# Side-chain changes in a minibinder against a Sphingomonadaceae host attachment protein

Target, the host attachment protein (possibly a single domain of it): MRLPHDCLILVADGRKMLLLRNEGTSDDPSLVVDYGLEQPNPADRDQKSDARDQRPTVGSPGQASTGEVDYHRQAEDDFAREAAAYLNALALRNALTRLIVIAPPRTLGELRRHYHREVSARLVVEIAKTMTGQPTNAIARFLVAQEEVG

Starting minibinder, 93 residues: SEEEERARRAYRRTLERWARLLAPILEPGEVARLRDVKDPRGRPVFDVVMLVFERPDGSRSPPVAIRADPSDAEFEAEAREALEGFRESLRRQ

Here is the predicted structure of the unmutated complex.
């Protein structure tokens, strides 16, 4: 696909987001990092109770395992909400022209729930893939190799 | 610069006014926070703010981006909608 100048690419997963911008042309794209967040959202003030009120042992009977899965899932959702809020702020400042999102399906789903309409209006495509560990030139090559969707 | 300082002061007055508008709509224990937004270079901006609601049990709403230029009535309408959404999400668990 073609990457217009100044298009934004959100590359995210449950613990990391990178907001990339094409400073180059459509014929010679050059992605730079505009914004990055590599940590989950800070624990809330009650996060100490979320220290699992500590069931007697980590990995104790099935309820501990279920609780741990639920906690990890909640943290990922909170992070997606922060990422969506940042995009919403950019859109409201007229700093978002076109948006491409690359993220796992759960992250894509949570982001969609929180987009301002001005973000949704600028969303070109969503790609269900984890690419937060890739260098920016690999992400650019991947996007250029994709067929135009729609 | 002089223009940047004027924008900063106007933004700060708006946030103070909005904090006063929020106080009467909150239930006991609810906290509203007006959080600054930063541009990609880490500099504060004065045309958008993040609104977050919190409770003593550590529950937090998703941040809501709101332009700093709407009327107080428009801000209050957006804030009430976000607060209702936060309360609803807590009821569903």
């Amino acid at each position: 696909m073609r990457l217009p100048h100044d298009c934004l690419i959100l590359v995210a997963d449950g613990r990391k987001m990178l907001l990339l911008r094409n400073e180059g042309t459509s014929d010679d794209p050059s992605l730079v990092v505009d914004y990055g967040l590599e940590q989950p959202n800070p624990a809330d003030r009650d996060q100490k109770s979320d220290a699992r009120d500590q069931r007697p042992t980590v990995g104790s009977p099935g309820q501990a395992s279920t609780g741990e899965v639920d906690y990890h899932r909640q943290a990922e959702d909170d992070f997606a909400r922060e990422a969506a809020a940042y995009l919403n702020a950019l859109a409201l400042r007229n700093a978002l022209t076109r948006l491409i999102v690359i993220a796992p399906p759960r992250t894509l789903g949570e982001l969609r729930r929180h987009y301002h309409r001005e973000v949704s209006a600028r969303l070109v495509v969503e790609i269900a893939k984890t690419m937060t560990g890739q260098p920016t030139n690999a992400i650019a090559r991947f996007l250029v190799a994709q067929e135009e969707v729609g | 610069s002089e223009e940047e300082e004027r924008a900063r002061r106007a933004y700060r007055r708006t946030l103070e006014r909005w904090a006063r508008l929020l106080a009467p709509i909150l239930e006991p224990g609810e906290v509203a926070r007006l959080r600054d937004v930063k541009d990609p270079r880490g500099r504060p901006v004065f045309d958008v703010v993040m609104l977050v609601f919190e409770r003593p049990d550590g529950s937090r709403s998703p941040p809501v981006a709101i332009r700093a230029d709407p009327s107080d009535a428009e801000f209050e309408a957006e804030a009430r909608e976000a607060l209702e959404g936060f309360r609803e999400s807590l009821r569903r668990q």

The site was mainly helical, with target A85, Y86, N88, A89 and L92 flanked by charged R81, E82 and R93. It also took in target H114 and the strand residues D34 and Y35. The binder met this surface with strands and loops.

All structures and binding effects were predicted, not measured, and may be mistaken. Each candidate was made from the best design so far, called the reference, and compared with it. Changed residues always belong to the binder.

## 1. D57->L/I66->T

Loop residue D57 had no stable target contact, and strand residue I66 grazed target L92. Predicted binding was greatly reduced, and no reliable binding mode emerged. Such sparse contacts did not explain the loss.

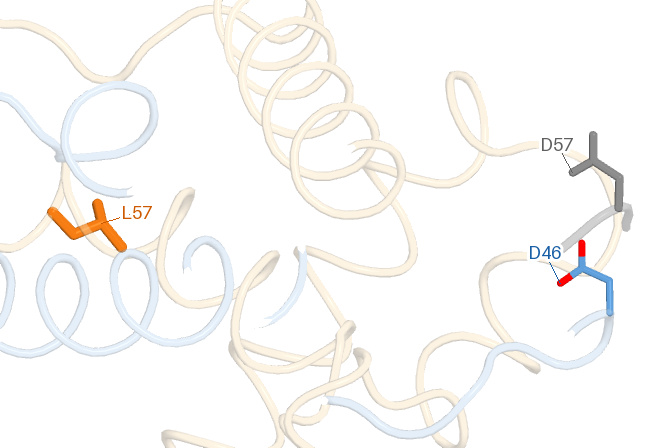
D57->L overlaid on the reference pose near target D46, with the old side chain gray, the new one orange and target residues blue. In every panel, a dashed line is a polar contact in that particular model; some don't hold up in repeat predictions, and the text doesn't count them.

## 2. P40->E/E54->W

Loop residue P40 rested against target D34, while strand residue E54 made no lasting contact. The candidate scored far below the reference and could not be placed with confidence. Glutamate may have been repelled by target D34, although the tryptophan could also have been responsible.

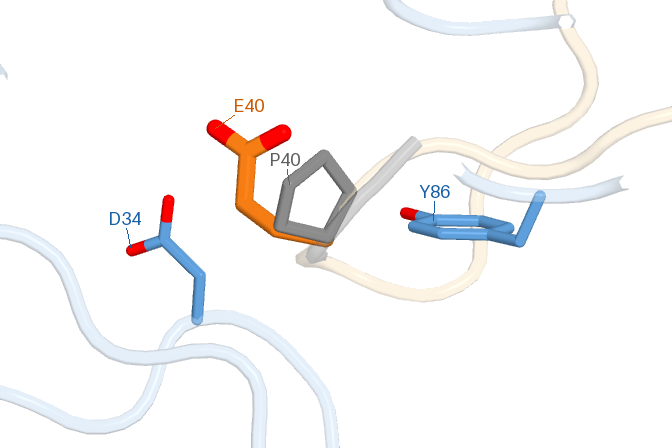
P40->E overlaid on the reference pose, with target D34 and Y86.

## 3. D47->Y/A65->V

D47, in a loop, formed a salt bridge with target R93, and A65, in the third strand, sat against target N88 and A89. The pair was computed to be highly unfavorable, leaving the binding mode uncertain. Loss of the charge pair or crowding by the branched valine could account for this.

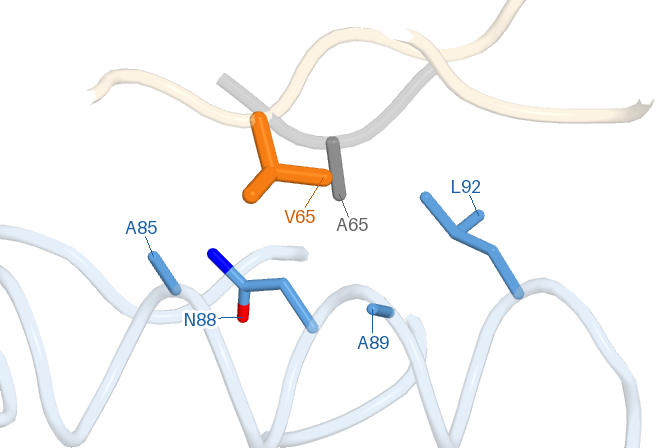
A65->V with target A85, N88, A89 and L92.

## 4. A65->L/R67->K

A65 faced target N88 and A89, while R67, on the same strand, lay against target L92 and hydrogen-bonded to its backbone. This candidate underperformed badly in silico and gave no dependable complex. Leucine may have been too large, or lysine a poor substitute for arginine's broad hydrogen-bonding group.

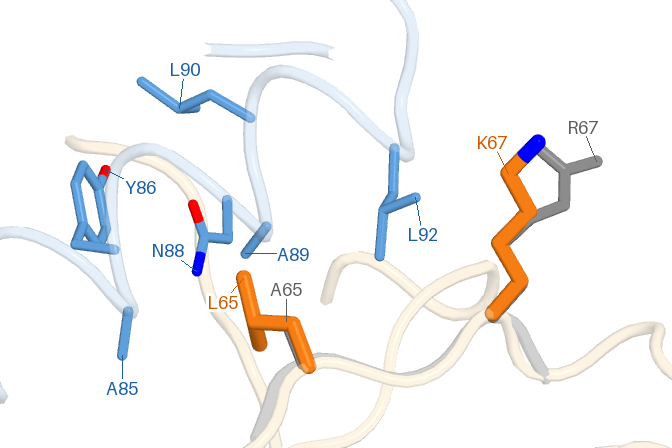
A65->L/R67->K overlaid on the reference pose, with target A85, N88, A89 and L92.

## 5. E54->P/S59->D

Neither strand residue E54 nor loop residue S59 engaged the target consistently. Predicted binding fell sharply, and the binder's placement became unreliable. No lost contact explained this, though proline, which lacks a backbone amide hydrogen, might have disrupted the strand.

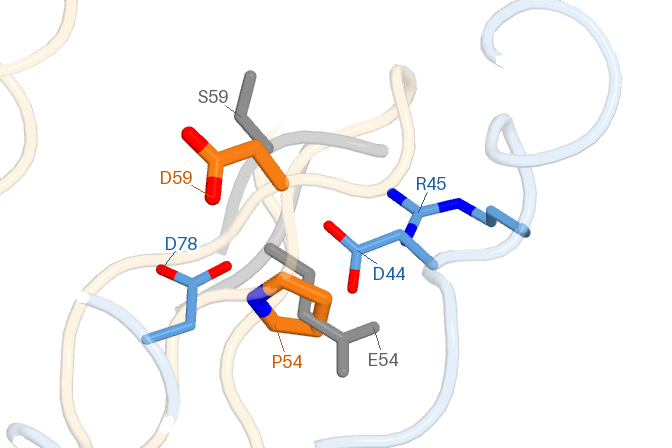
E54->P/S59->D overlaid on the reference pose, with target D44, R45 and D78.

## 6. K38->P/S89->E

Loop residue K38 only brushed target Y86, and S89, in the second helix, had no regular partner on the target. The candidate outperformed the reference in silico and replaced it.

The binder shifted, and P38 made backbone hydrogen bonds with target Y86 and R93. Binder V37 gained packing against target Y86 and a backbone hydrogen bond to target R93, while binder E89 made no stable contact. Proline may have held the loop in a shape suited to this surface, but its effect was not isolated.

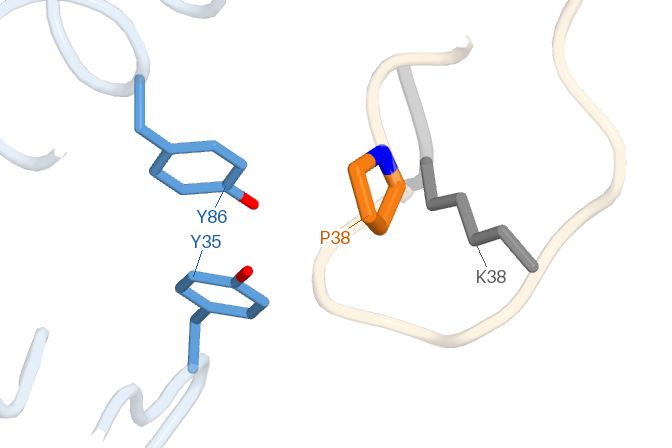
K38->P with target Y35 and Y86.

## 7. S59->R

S59 lay in a loop without a persistent target contact. Predicted binding was improved, and the change was carried forward. Arginine found no steady partner either, so direct contacts did not explain the gain. A longer-range electrostatic effect was possible, and would fit the decline of the earlier candidate carrying aspartate here.

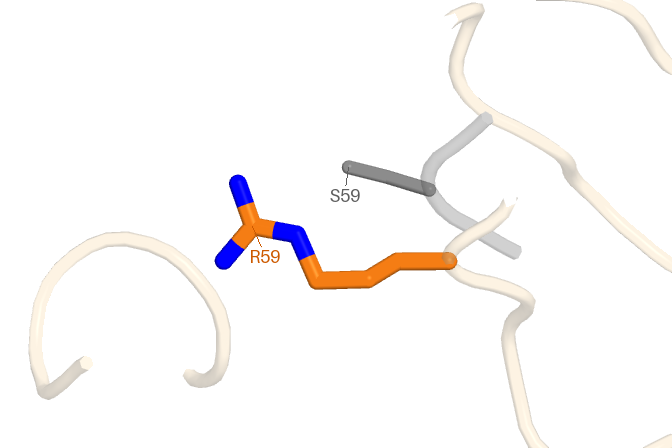
S59->R, with no target residue close enough to be drawn.

## 8. D47->N/P63->I

D47 paired with target R93, and loop residue P63 lay against target R81, E82 and A85. The result was expected to be a much weaker binder, with no well-defined pose. Asparagine kept aspartate's size but not its charge, while isoleucine removed proline's backbone restraint; either could have been costly.

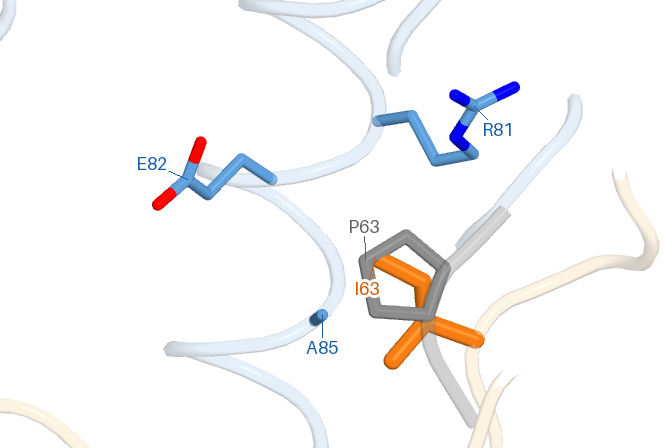
P63->I with target R81, E82 and A85.

## 9. A32->P/M50->Y

A32, in the first strand, had no stable target contact, whereas M50, in the second, touched target A85. The changes were computed to be favorable, and both entered the reference.

Y50 still met target A85 and added a hydrogen bond to the backbone of target Y86; binder P32 remained unengaged. As the pose shifted, binder P38, P40 and V48 gained packing against target Y86, Y35 and R93, respectively. Binder V37 lost the contacts acquired in candidate 6, and P38 lost its backbone bond to target Y86. Tyrosine's combination of a packing ring and a hydroxyl donor plausibly helped, though P32 may have contributed.

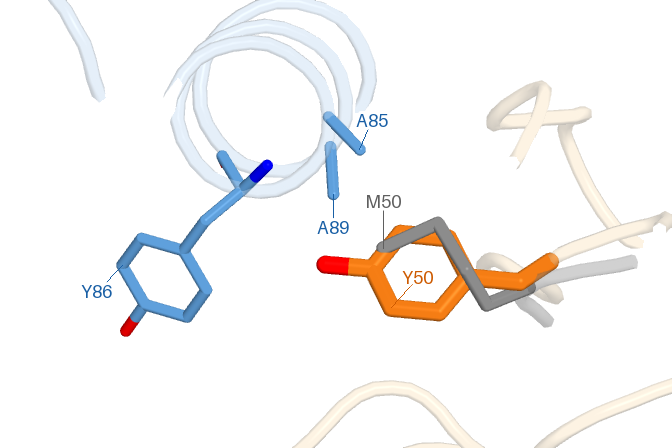
M50->Y with target A85, Y86 and A89.

## 10. V48->W/P63->K

Strand residue V48 nestled among target A89, L92 and R93, and P63 met target E82 and A85. The candidate scored far below the reference, without a trustworthy pose. Tryptophan may have overfilled the space, and any attraction between lysine and target E82 was apparently insufficient to compensate.

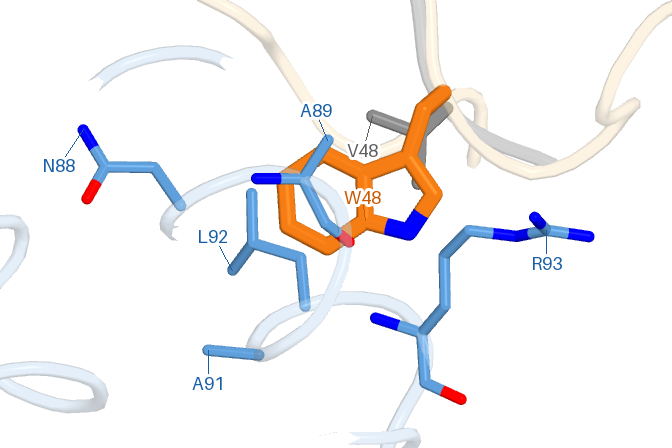
V48->W overlaid on the reference pose, with target A89, L92 and R93.

## 11. D39->F

Loop residue D39 made only glancing contact with target R93. Predicted binding was greatly reduced.

F39 packed against target Y86, A89, L90 and R93, and binder V37 regained contact with target Y86. However, binder R35 lost its salt bridge to target E82, and binder P38 and P40 came away from target Y86 and D34. The ring seemed to gain its contacts at the expense of more valuable ones.

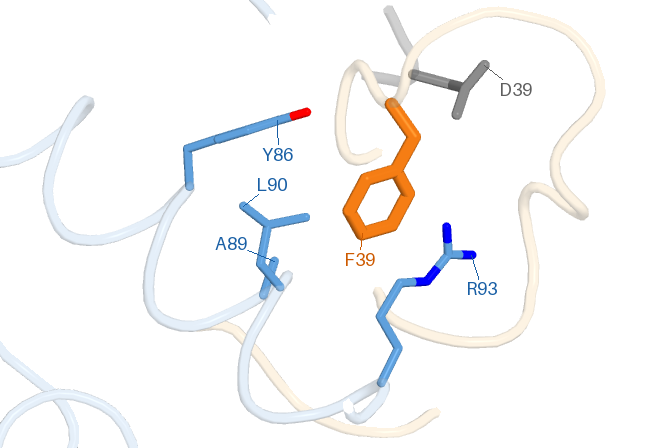
D39->F with target Y86, A89, L90 and R93.

## 12. P38->Y/V45->Q

P38 leaned on target Y35 and Y86, and V45, also in a loop, on target R93. Together the changes were computed to be strongly unfavorable, and no convincing complex formed. The loop may have lost rigidity, or polar glutamine may have packed less well along the arginine.

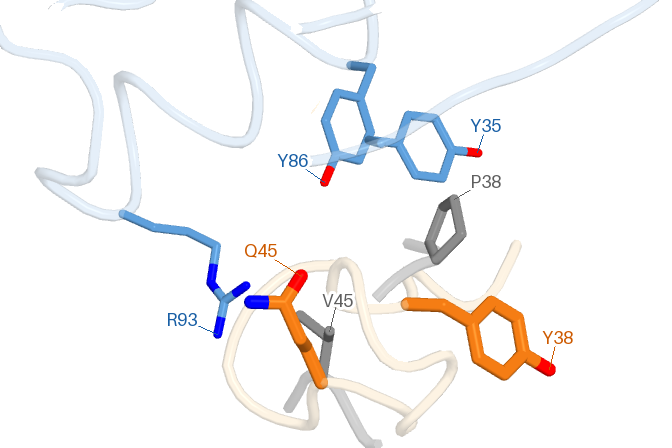
P38->Y/V45->Q overlaid on the reference pose, with target Y35, Y86 and R93.

## 13. R35->K/Y50->V/R67->V

R35 formed a salt bridge to target E82, Y50 engaged target A85 and the Y86 backbone, and R67 touched target L92. The candidate underperformed by a wide margin in silico, and its pose was uncertain. All three strand side chains became shorter and may have fallen short of their partners, but none could be singled out.

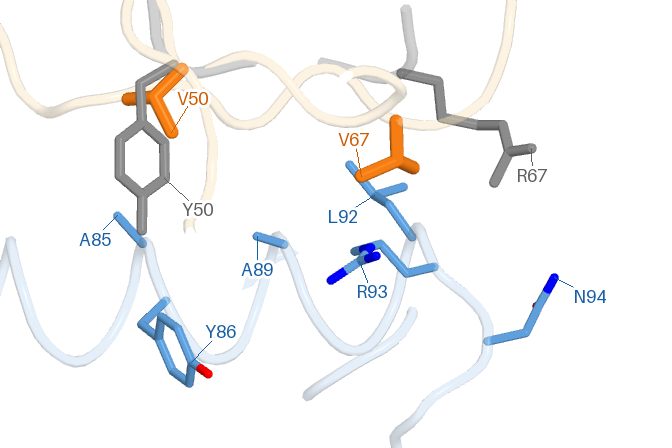
Y50->V/R67->V overlaid on the reference pose, with target A85, Y86, A89 and L92.

## 14. R35->H

R35 reached from the first strand to pair with target E82. The variant was expected to be a far weaker binder. H35 held no stable contact, and binder P38 lost its packing against target Y86. Shorter and mostly neutral, histidine probably could not replace a salt bridge that also helped position the adjoining loop.

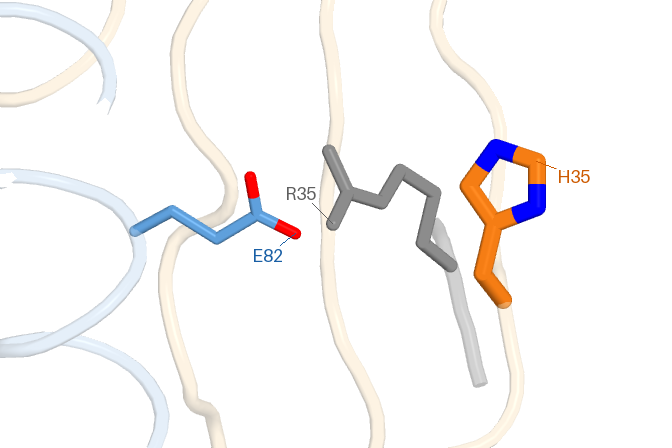
R35->H with target E82.

## 15. D47->E/P63->L

D47 lay against target R93 in a salt bridge, while P63 contacted target E82 and A85. Predicted binding dropped steeply, with no reliable placement. Because the negative charge was retained, glutamate's extra length or the loss of proline was the likelier cause.

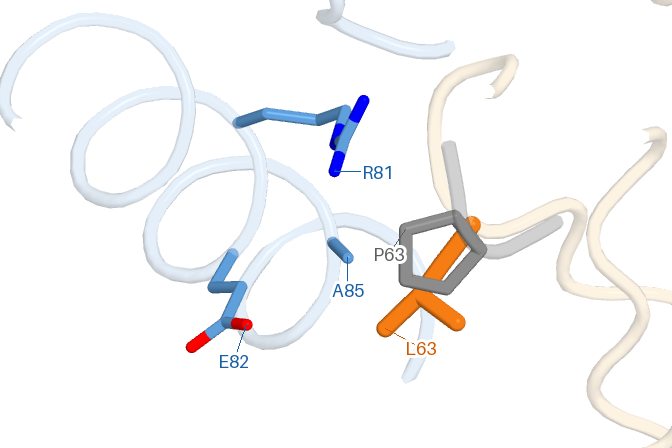
P63->L with target R81, E82 and A85.

## 16. D39->Y/P63->W

D39 skimmed target R93, and P63 rested on target E82 and A85. This candidate scored far below the reference and lacked a credible binding mode. Tyrosine may have disturbed the loop as phenylalanine appeared to, and tryptophan may have been too bulky against the target helix.

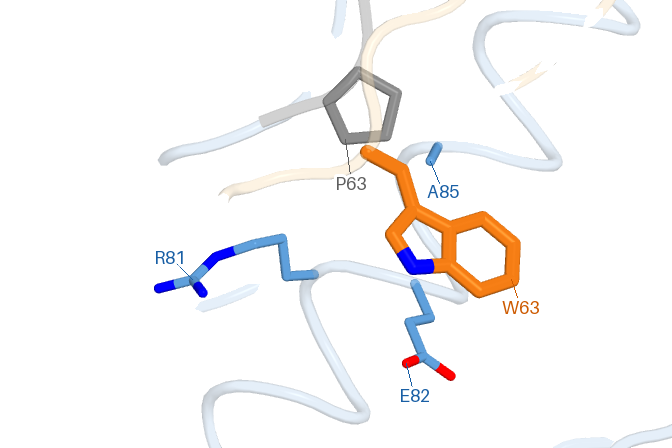
P63->W with target R81, E82 and A85.

## 17. W18->F/L34->F/P70->D

W18 in the first helix, L34 in the first strand and P70 in a loop all lacked steady target contacts. Predicted binding was improved, and this candidate became the reference. The new residues did not engage the target either, leaving the gain unexplained by contacts. An adjustment within the binder's own fold was one possibility.

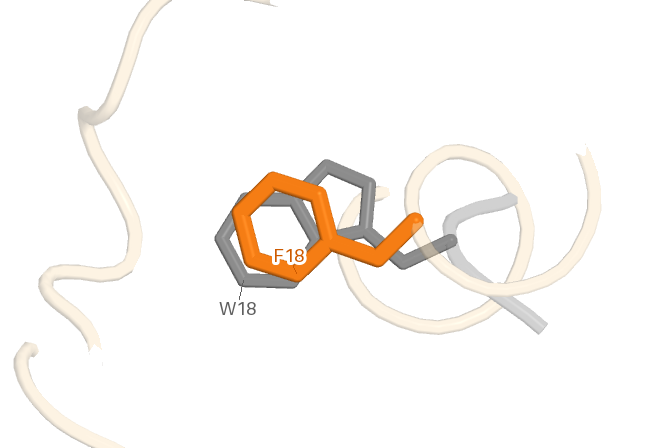
W18->F, with no target residue near enough to be shown.

## 18. V48->L/E89->Q

V48 packed against target A89 and R93, and binder E89 by now formed a salt bridge with target R81. The candidate underperformed severely in silico and could not be positioned confidently. Leucine may have fitted poorly where the smaller valine sat, or neutral glutamine may have cost a useful charge pair.

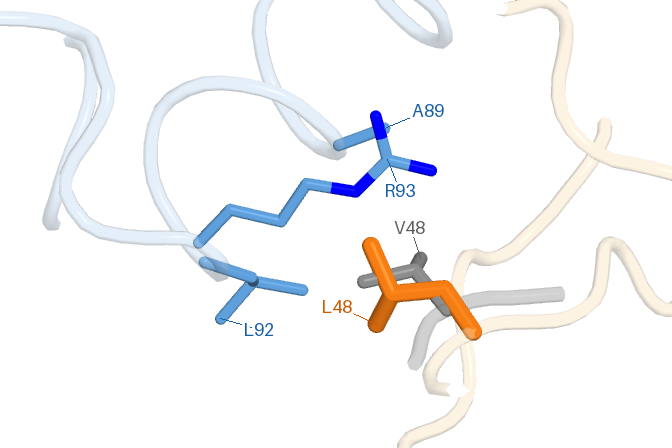
V48->L with target A89, L92 and R93.

## Final design and target preferences

Candidate 17 was the best design and scored far above the start. It carried W18->F/A32->P/L34->F/K38->P/M50->Y/S59->R/P70->D/S89->E, and its interface was predicted with confidence.

Final sequence: SEEEERARRAYRRTLERFARLLAPILEPGEVPRFRDVPDPRGRPVFDVVYLVFERPDGRRSPPVAIRADDSDAEFEAEAREALEGFREELRRQ

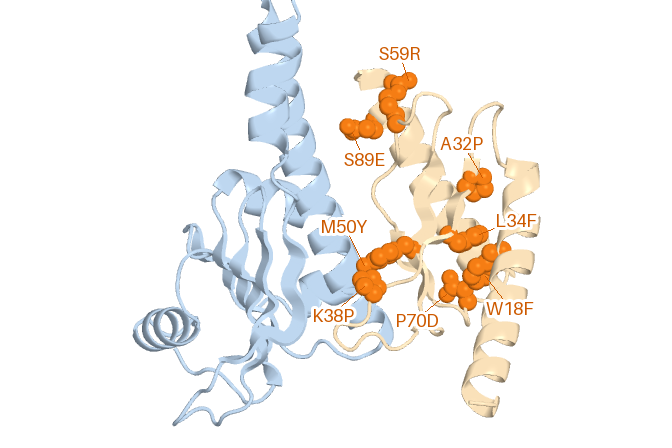
The final complex, with the target pale blue, the binder pale orange and side chains that differ from the start as orange spheres.

The predictions favored compact nonpolar side chains along the target helix from A85 to R93, supplied by binder V37, V45, V48, P63 and A65. Among these, binder Y50 and R67 combined packing with hydrogen bonds to the target backbone at Y86 and L92. Loop prolines covered the margins: binder P38 on target Y86, P40 on target D34 and Y35, and P62 on target R81 and H114.

The favored design also matched the surrounding charges, pairing binder R35 with target E82, binder D47 with target R93 and binder E89 with target R81. Of these, only the arginine's importance was tested by a lone change.

The predictions argued most directly against histidine at binder position 35 and phenylalanine at 39. Combined changes also suggested avoiding larger residues at binder positions 48 and 65, and leaving D47 and P63 in place.